A binder for this site on the LytTR family DNA-binding domain-containing protein from Pygmaiobacter massiliensis had to serve two kinds of chemistry at once. The target offered nonpolar helical surface at M90 and I94, but surrounded it with charges, at E47, R53, K56 and K93, and with polar groups such as Q55 and N87.

The target sequence was: MGKQPIPVSHILYIESDKRLAVFHLIKEERERFSYYEKLSVLTAQLEPFGFLRIQKSFLVNMEHIVSLTPESVILSNSTALPISRQNSKMVLKIYATWKRAHKFT

The starting binder, a nanobody numbered sequentially along its chain, was: EVKLVESGGGLVQPGGSLRLSCAASGSIIRFRAMGWYRQTPGKQRDLVADIFVIGIINYGDSVKGRFTISRDNTKNTVYLQMNSLKPEDTAVYYCYGMDYDLDTYWGQGTQVTVSS

Computed backbone of the complex, before any changes:
């Protein structure tokens, strides 16, 4: 879909499905779109804009996280996604740092 | 193949300083994070410090204020300046890197011994 850009804030999370990156959306007519891309490439591009890689299959937008535990993240649309055990501490630390920067603005 | 090579370990007196270096060689992998863990015999590896490309830095509680991590992203090289060293800092220090696919890479370790 190249007609107009989707605002970053309208992306809830991105999921890896085989060779596809599947973008899950909010506030858009469509619920999702997909194209061929590695999630690792998107992680490098989107981490500076507040995205968080919580496990190999999921890259989530921290603006939409309502709850984060060592095991899972809950998004603003009630979607629950698992966090990899190996990266749980790192995920928690990144989110805590992000919250500090955005909670006091 | 990715190869992380630590250097700078050794024997130092309490209160002294050491600077550790770790370079990735033979690799085109970009690391979203690099850092250091340490391990004493019979214990699990504990985080010492890590640093992300996006600028996030974490320190273990026991080293805050004494150790400083830094990174040269253009060379995939990470450094650890260790000041005010204590006997409890004695351990094998392992460099690690994590790529954007969440794969973790470890060096072979370098011994740091703090003793008079």
């Amino acid at each position: 879909m190249g007609k107009q850009p989707i605002p970053v804030s309208h992306i809830l999370y991105i999921e890896s499905d085989k060779r596809l990156a599947v973008f899950h959306l909010i506030k858009e007519e469509r619920e999702r779109f997909s194209y061929y891309e590695k999630l690792s490439v998107l992680t490098a591009q989107l981490e500076p804009f507040g995205f968080l890689r919580i496990q190999k299959s999921f890259l989530v937008n921290m603006e939409h996280i309502v709850s984060l535990t060592p095991e899972s993240v809950i998004l603003s649309n009630s979607t629950a996604l698992p966090i990899s055990r190996q990266n749980s501490k790192m995920v928690l630390k990144i989110y805590a740092t992000w919250k500090r920067a955005h909670k006091f603005t | 193949e990715v190869k992380l090579v630590e250097s700078g370990g050794g024997l130092v007196q309490p209160g002294g300083s050491l600077r550790l270096s770790c370079a990735a060689s033979g690799s085109i992998i970009r690391f979203r994070a690099m850092g250091w863990y340490r391990q004493t015999p019979g214990k699990q590896r504990d985080l010492v410090a890590d640093i992300f490309v996006i600028g996030i830095i974490n320190y273990g509680d026991s080293v805050k204020g004494r150790f400083t991590i830094s990174r040269d992203n253009t060379k995939n090289t990470v450094y650890l300046q260790m000041n005010s060293l204590k006997p409890e800092d004695t351990a094998v220090y392992y460099c690690y890197g994590m790529d954007y696919d969440l794969d973790t890479y470890w060096g072979q370790g370098t011994q740091v011994t703090v003793s008079s």

All structures and outcomes here were computed by a model, and experiments might find different effects on binding. Each mutant was built on the best design so far and compared with it.

The first mutant, R32→L/L102→Q, was predicted to be strongly deleterious. Binder R32, in CDR1, had formed a salt bridge with target E47, while L102, in CDR3, had rested against target R53, Q55 and K56. The mutant could not be placed reliably on the target, and either change might have been responsible.

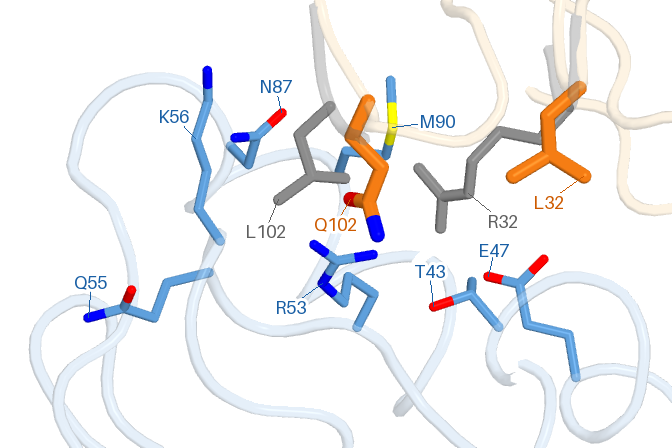
R32→L/L102→Q laid onto the earlier pose near target E47, R53, Q55 and K56, with old side chains gray, new ones orange and target residues blue. Each close-up shows one of several predicted models, with close polar atoms joined by dashes; the discussion ignores those that don't recur across predictions.

With L102→G alone, the modelled interface deteriorated sharply, leaving no dependable binding geometry. Glycine has no side chain to cover target R53, Q55 and K56, and its flexibility may also have loosened the loop.

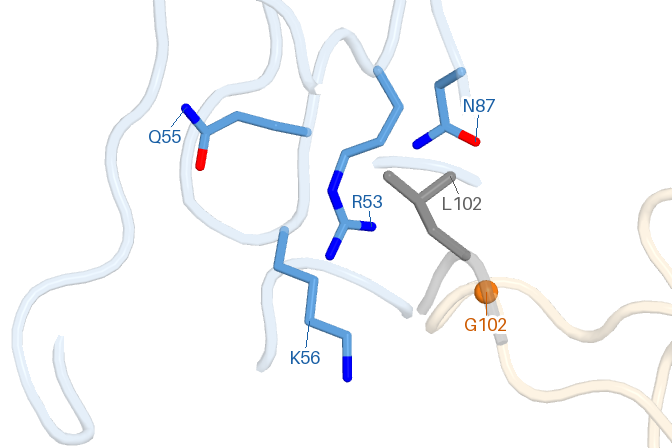
L102→G beside target R53, Q55, K56 and N87.

D103→E, in CDR3, was predicted to be neutral and was not adopted. Glutamate kept the salt bridge that aspartate had made with target K56, suggesting that the flexible lysine could accommodate either length of acid.

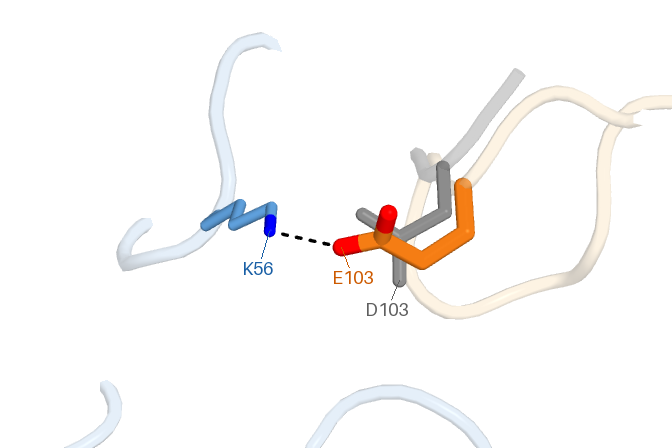
D103→E beside target K56.

L102→Y was predicted to be highly deleterious, with no convincing placement of the binder. The rigid aromatic ring was perhaps too bulky for the space that leucine had filled against target R53, Q55 and K56.

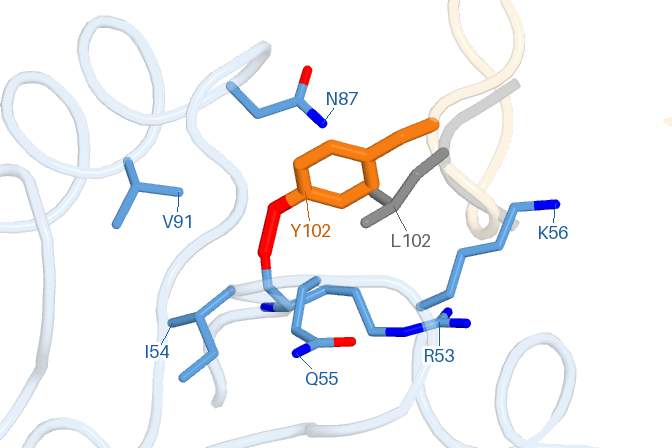
L102→Y among target R53, Q55, K56 and N87.

N58→K, in CDR2, made the modelled interface deteriorate severely. Asparagine had lain against target K93, so the change plausibly brought two positive charges together, although the resulting complex was too uncertain to show this.

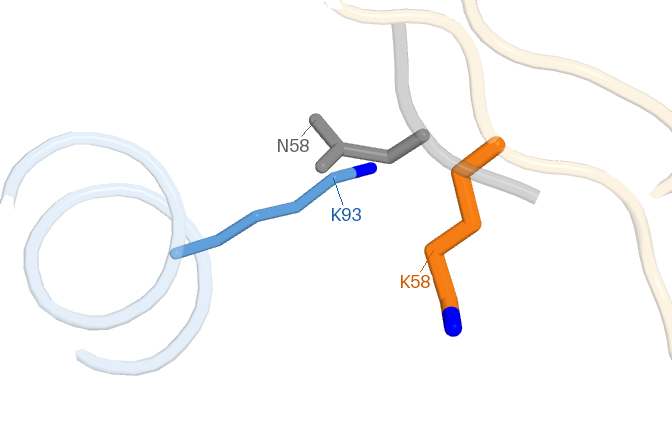
N58→K beside target K93.

The double mutant N58→R/L102→P was also predicted to be strongly deleterious, and its position on the target was unresolved. Arginine again put positive charge near target K93, while proline replaced the leucine on R53, Q55 and K56 and constrained the backbone. Their effects could not be separated.

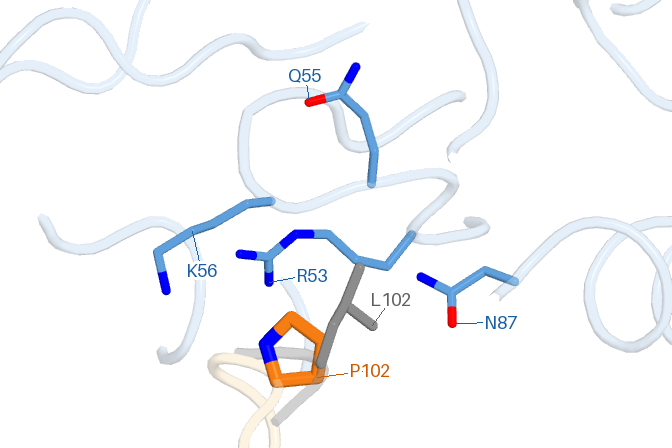
L102→P near target R53, Q55, K56 and N87.

R30→N, in CDR1, was predicted to be neutral and was set aside. Arginine had only grazed target A44, and asparagine made no lasting contact, so there was apparently little to lose.

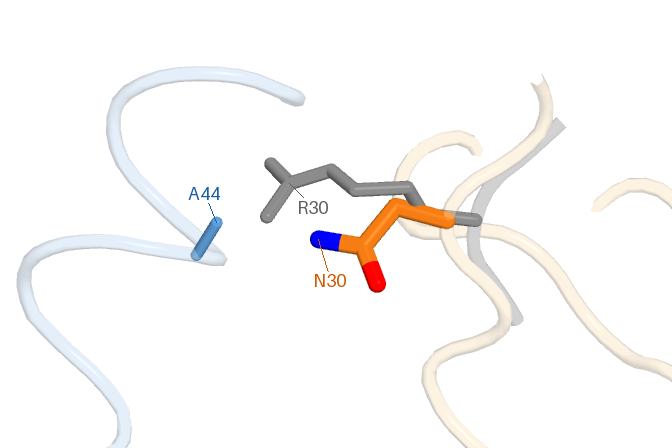
R30→N near target A44.

With M98→Q, in CDR3, the modelled interface improved, and this mutant became the best design so far. Methionine had packed against target M90; glutamine kept that contact and added a hydrogen bond to target N87. An amide of similar length seemed to suit this border between nonpolar and polar surface, even though binder D101 lost its contact with target S40.

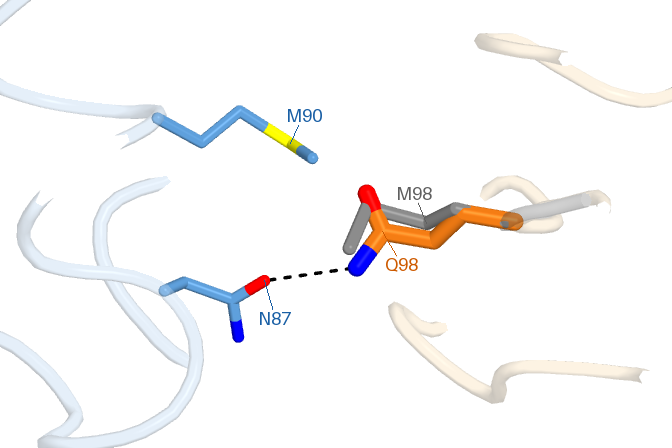
M98→Q beside target N87 and M90.

Y100→R, also in CDR3, was predicted to be severely deleterious, and the binder no longer found a well-defined position. Tyrosine had lain across target S40, T43 and A44, with its backbone hydrogen-bonded to target R53. Arginine has the same backbone groups, so the likelier problem was trading a broad ring over small residues for a flexible, charged chain.

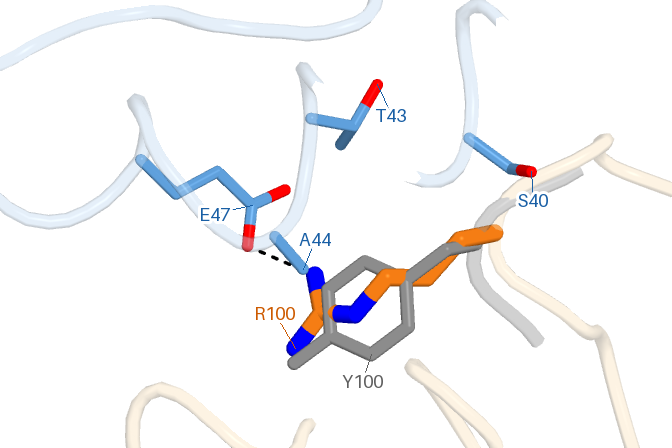
Y100→R near target S40, T43, A44 and E47.

The modelled interface deteriorated greatly with R32→I, which gave no trustworthy complex. Isoleucine could not form the salt bridge to target E47, and this single change suggested that the charge pair was a real anchor in the model.

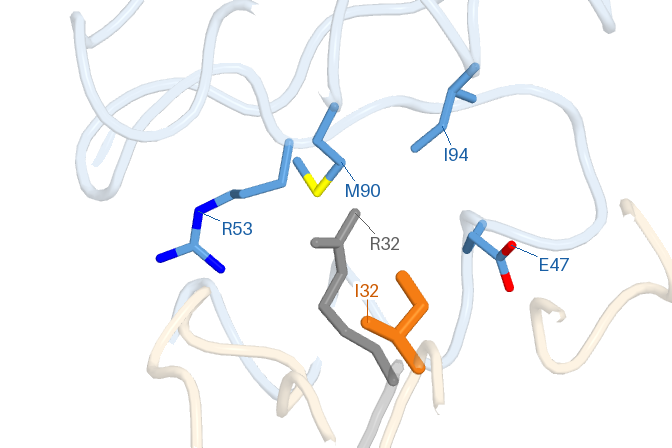
R32→I near target E47, R53, M90 and I94.

F52→R, in CDR2, was predicted to be strongly deleterious, leaving the binding mode uncertain. Phenylalanine had covered target M90 and I94, nonpolar side chains that would offer little compensation for burying a charge.

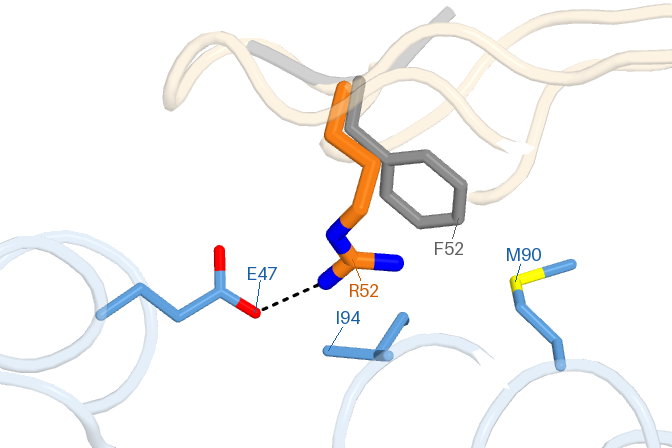
F52→R beside target E47, M90 and I94.

Under D101→P, in CDR3, the modelled interface deteriorated sharply. Aspartate had formed a salt bridge with target R53, whereas proline only packed against target S40. That contact was evidently a poor substitute for the charge pair, and proline may also have strained the loop.

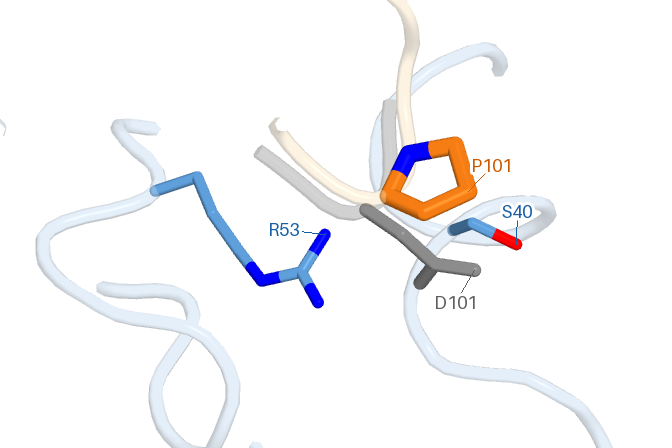
D101→P beside target S40 and R53.

R32→Y/F52→V was predicted to be highly deleterious, with no reliable fit to the target. It removed the charge facing target E47 and shrank the side chain covering target M90 and I94. Losing the arginine had been costly before, so the effect of valine itself remained unknown.

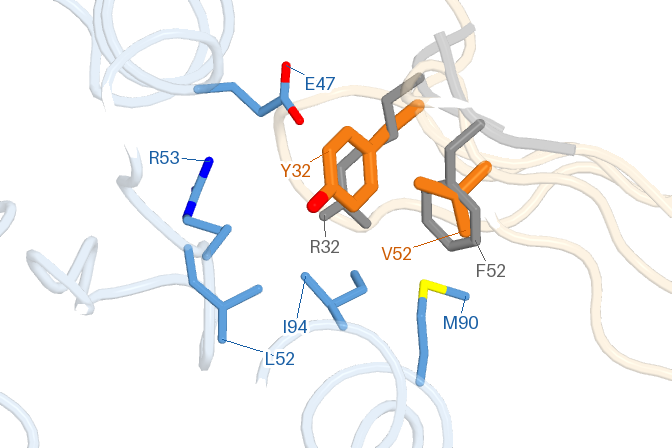
R32→Y/F52→V near target E47, M90 and I94.

I54→H/D101→N was predicted to be deleterious, though less drastically. In CDR2, binder I54 had touched target E47 and P48, and histidine kept only P48. Asparagine gave up the salt bridge to target R53 and merely brushed S40, R53 and K56. Elsewhere, binder F52 gained contact with target E47, and N58 lost target K93. The missing charge pair was a plausible cause, but histidine may have contributed.

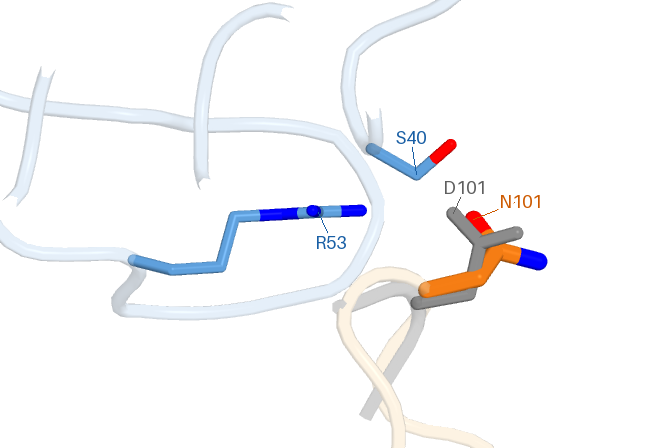
D101→N beside target S40 and R53.

L102→E was predicted to be severely deleterious, and the binder could not be positioned with confidence. In the best design so far, leucine lay against target R53, Q55 and N87. Despite the basic residues nearby, an acid did not serve, which suggested a need for nonpolar packing on the stems of these polar side chains.

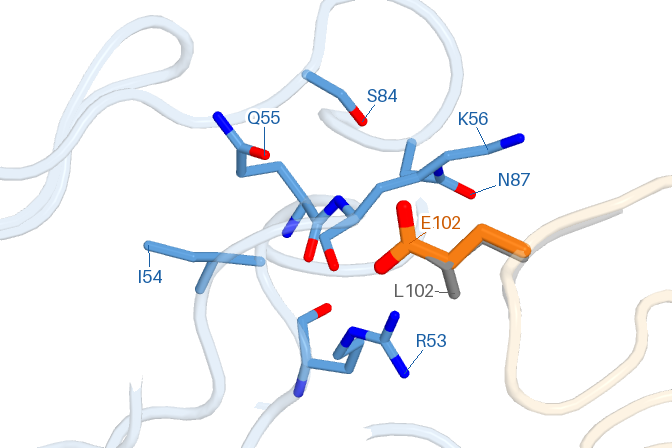
L102→E laid onto the earlier pose near target R53, Q55, K56 and N87.

N58→G was predicted to be beneficial and joined Q98 in the best design so far. Glycine gave up asparagine's contact with target K93, but binder I56 now packed against that lysine. Removing the side chain may have made room for K93, where the long, basic replacements would have crowded and repelled it.

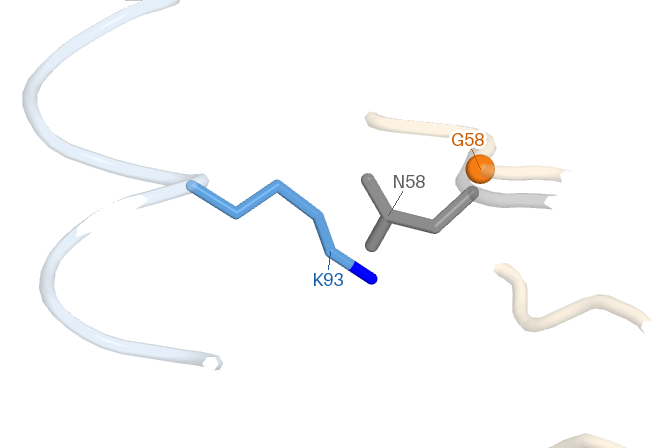
N58→G near target K93.

The modelled interface improved with I28→N/Y96→L, and both changes were carried forward. Position 28, in CDR1, made no persistent target contact before or after. In CDR3, Y96 had packed against target M90, whereas leucine hardly reached it, and binder Q98 lost its M90 contact too. The contacts did not explain the gain, and neither change could be credited alone.

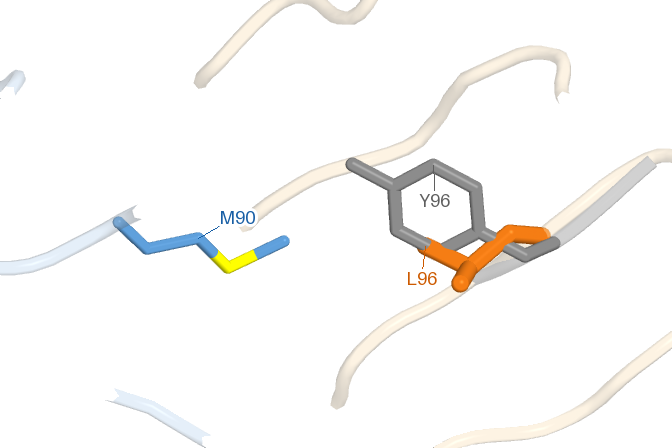
Y96→L near target M90.

V53→S, in CDR2, was predicted to be neutral and was not kept. Neither side chain stayed in contact with the target, which probably explained the indifference to polarity.

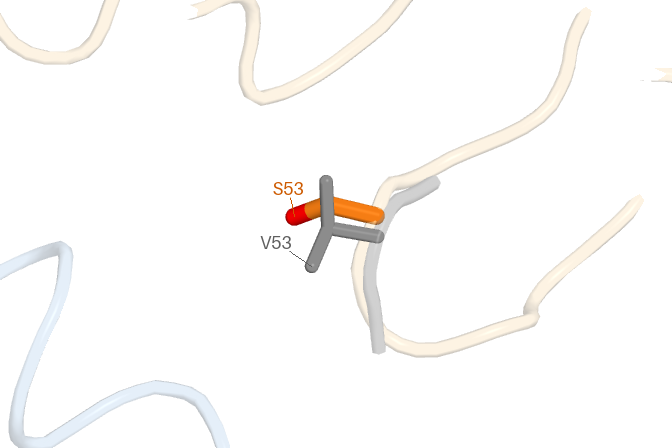
V53→S, with no target residue close enough to be drawn.

With L102→S, the modelled interface deteriorated steeply and no credible complex emerged. Serine was presumably too short and polar to replace leucine against target R53, Q55 and N87.

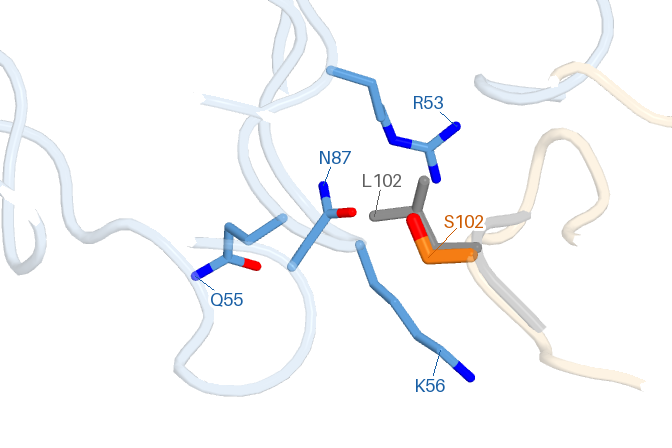
L102→S laid onto the earlier pose near target R53, Q55, K56 and N87.

The best design overall carried I28→N/N58→G/Y96→L/M98→Q. Its modelled interface was much improved over the start and was predicted with confidence. It also showed a salt bridge between binder D50 and target K93 that the starting design had lacked.

Its sequence was: EVKLVESGGGLVQPGGSLRLSCAASGSNIRFRAMGWYRQTPGKQRDLVADIFVIGIIGYGDSVKGRFTISRDNTKNTVYLQMNSLKPEDTAVYYCLGQDYDLDTYWGQGTQVTVSS

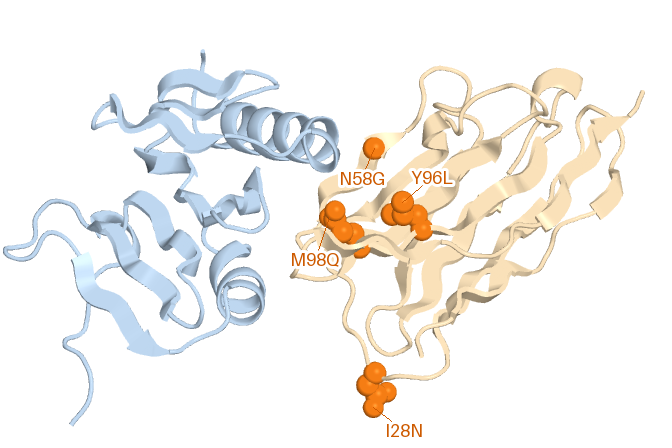
The whole final complex, with the target pale blue, the binder pale orange and side chains that differ from the start as orange spheres.

Taken together, the predictions favored a binder that answered the target's charges individually: arginine at 32 for E47, aspartate at 101 for R53, and either acid at 103 for K56. They also favored closely fitted packing, with F52 on target M90 and I94, Y100 across target S40, T43 and A44, and L102 on target R53, Q55 and N87. Binder I54 rested on target E47, and I56 on target K93, I94 and T97, though neither was changed alone. Glutamine at 98 was preferred to methionine beside target N87, and glycine at 58 to asparagine beside target K93, while N28 and L96 were supported only as a pair.

The predictions argued against removing the charges at binder positions 32 and 101, putting arginine in place of the rings at 52 and 100, and placing a positive side chain at 58. They were most consistent at position 102, where smaller, larger and charged replacements all fared far worse than leucine.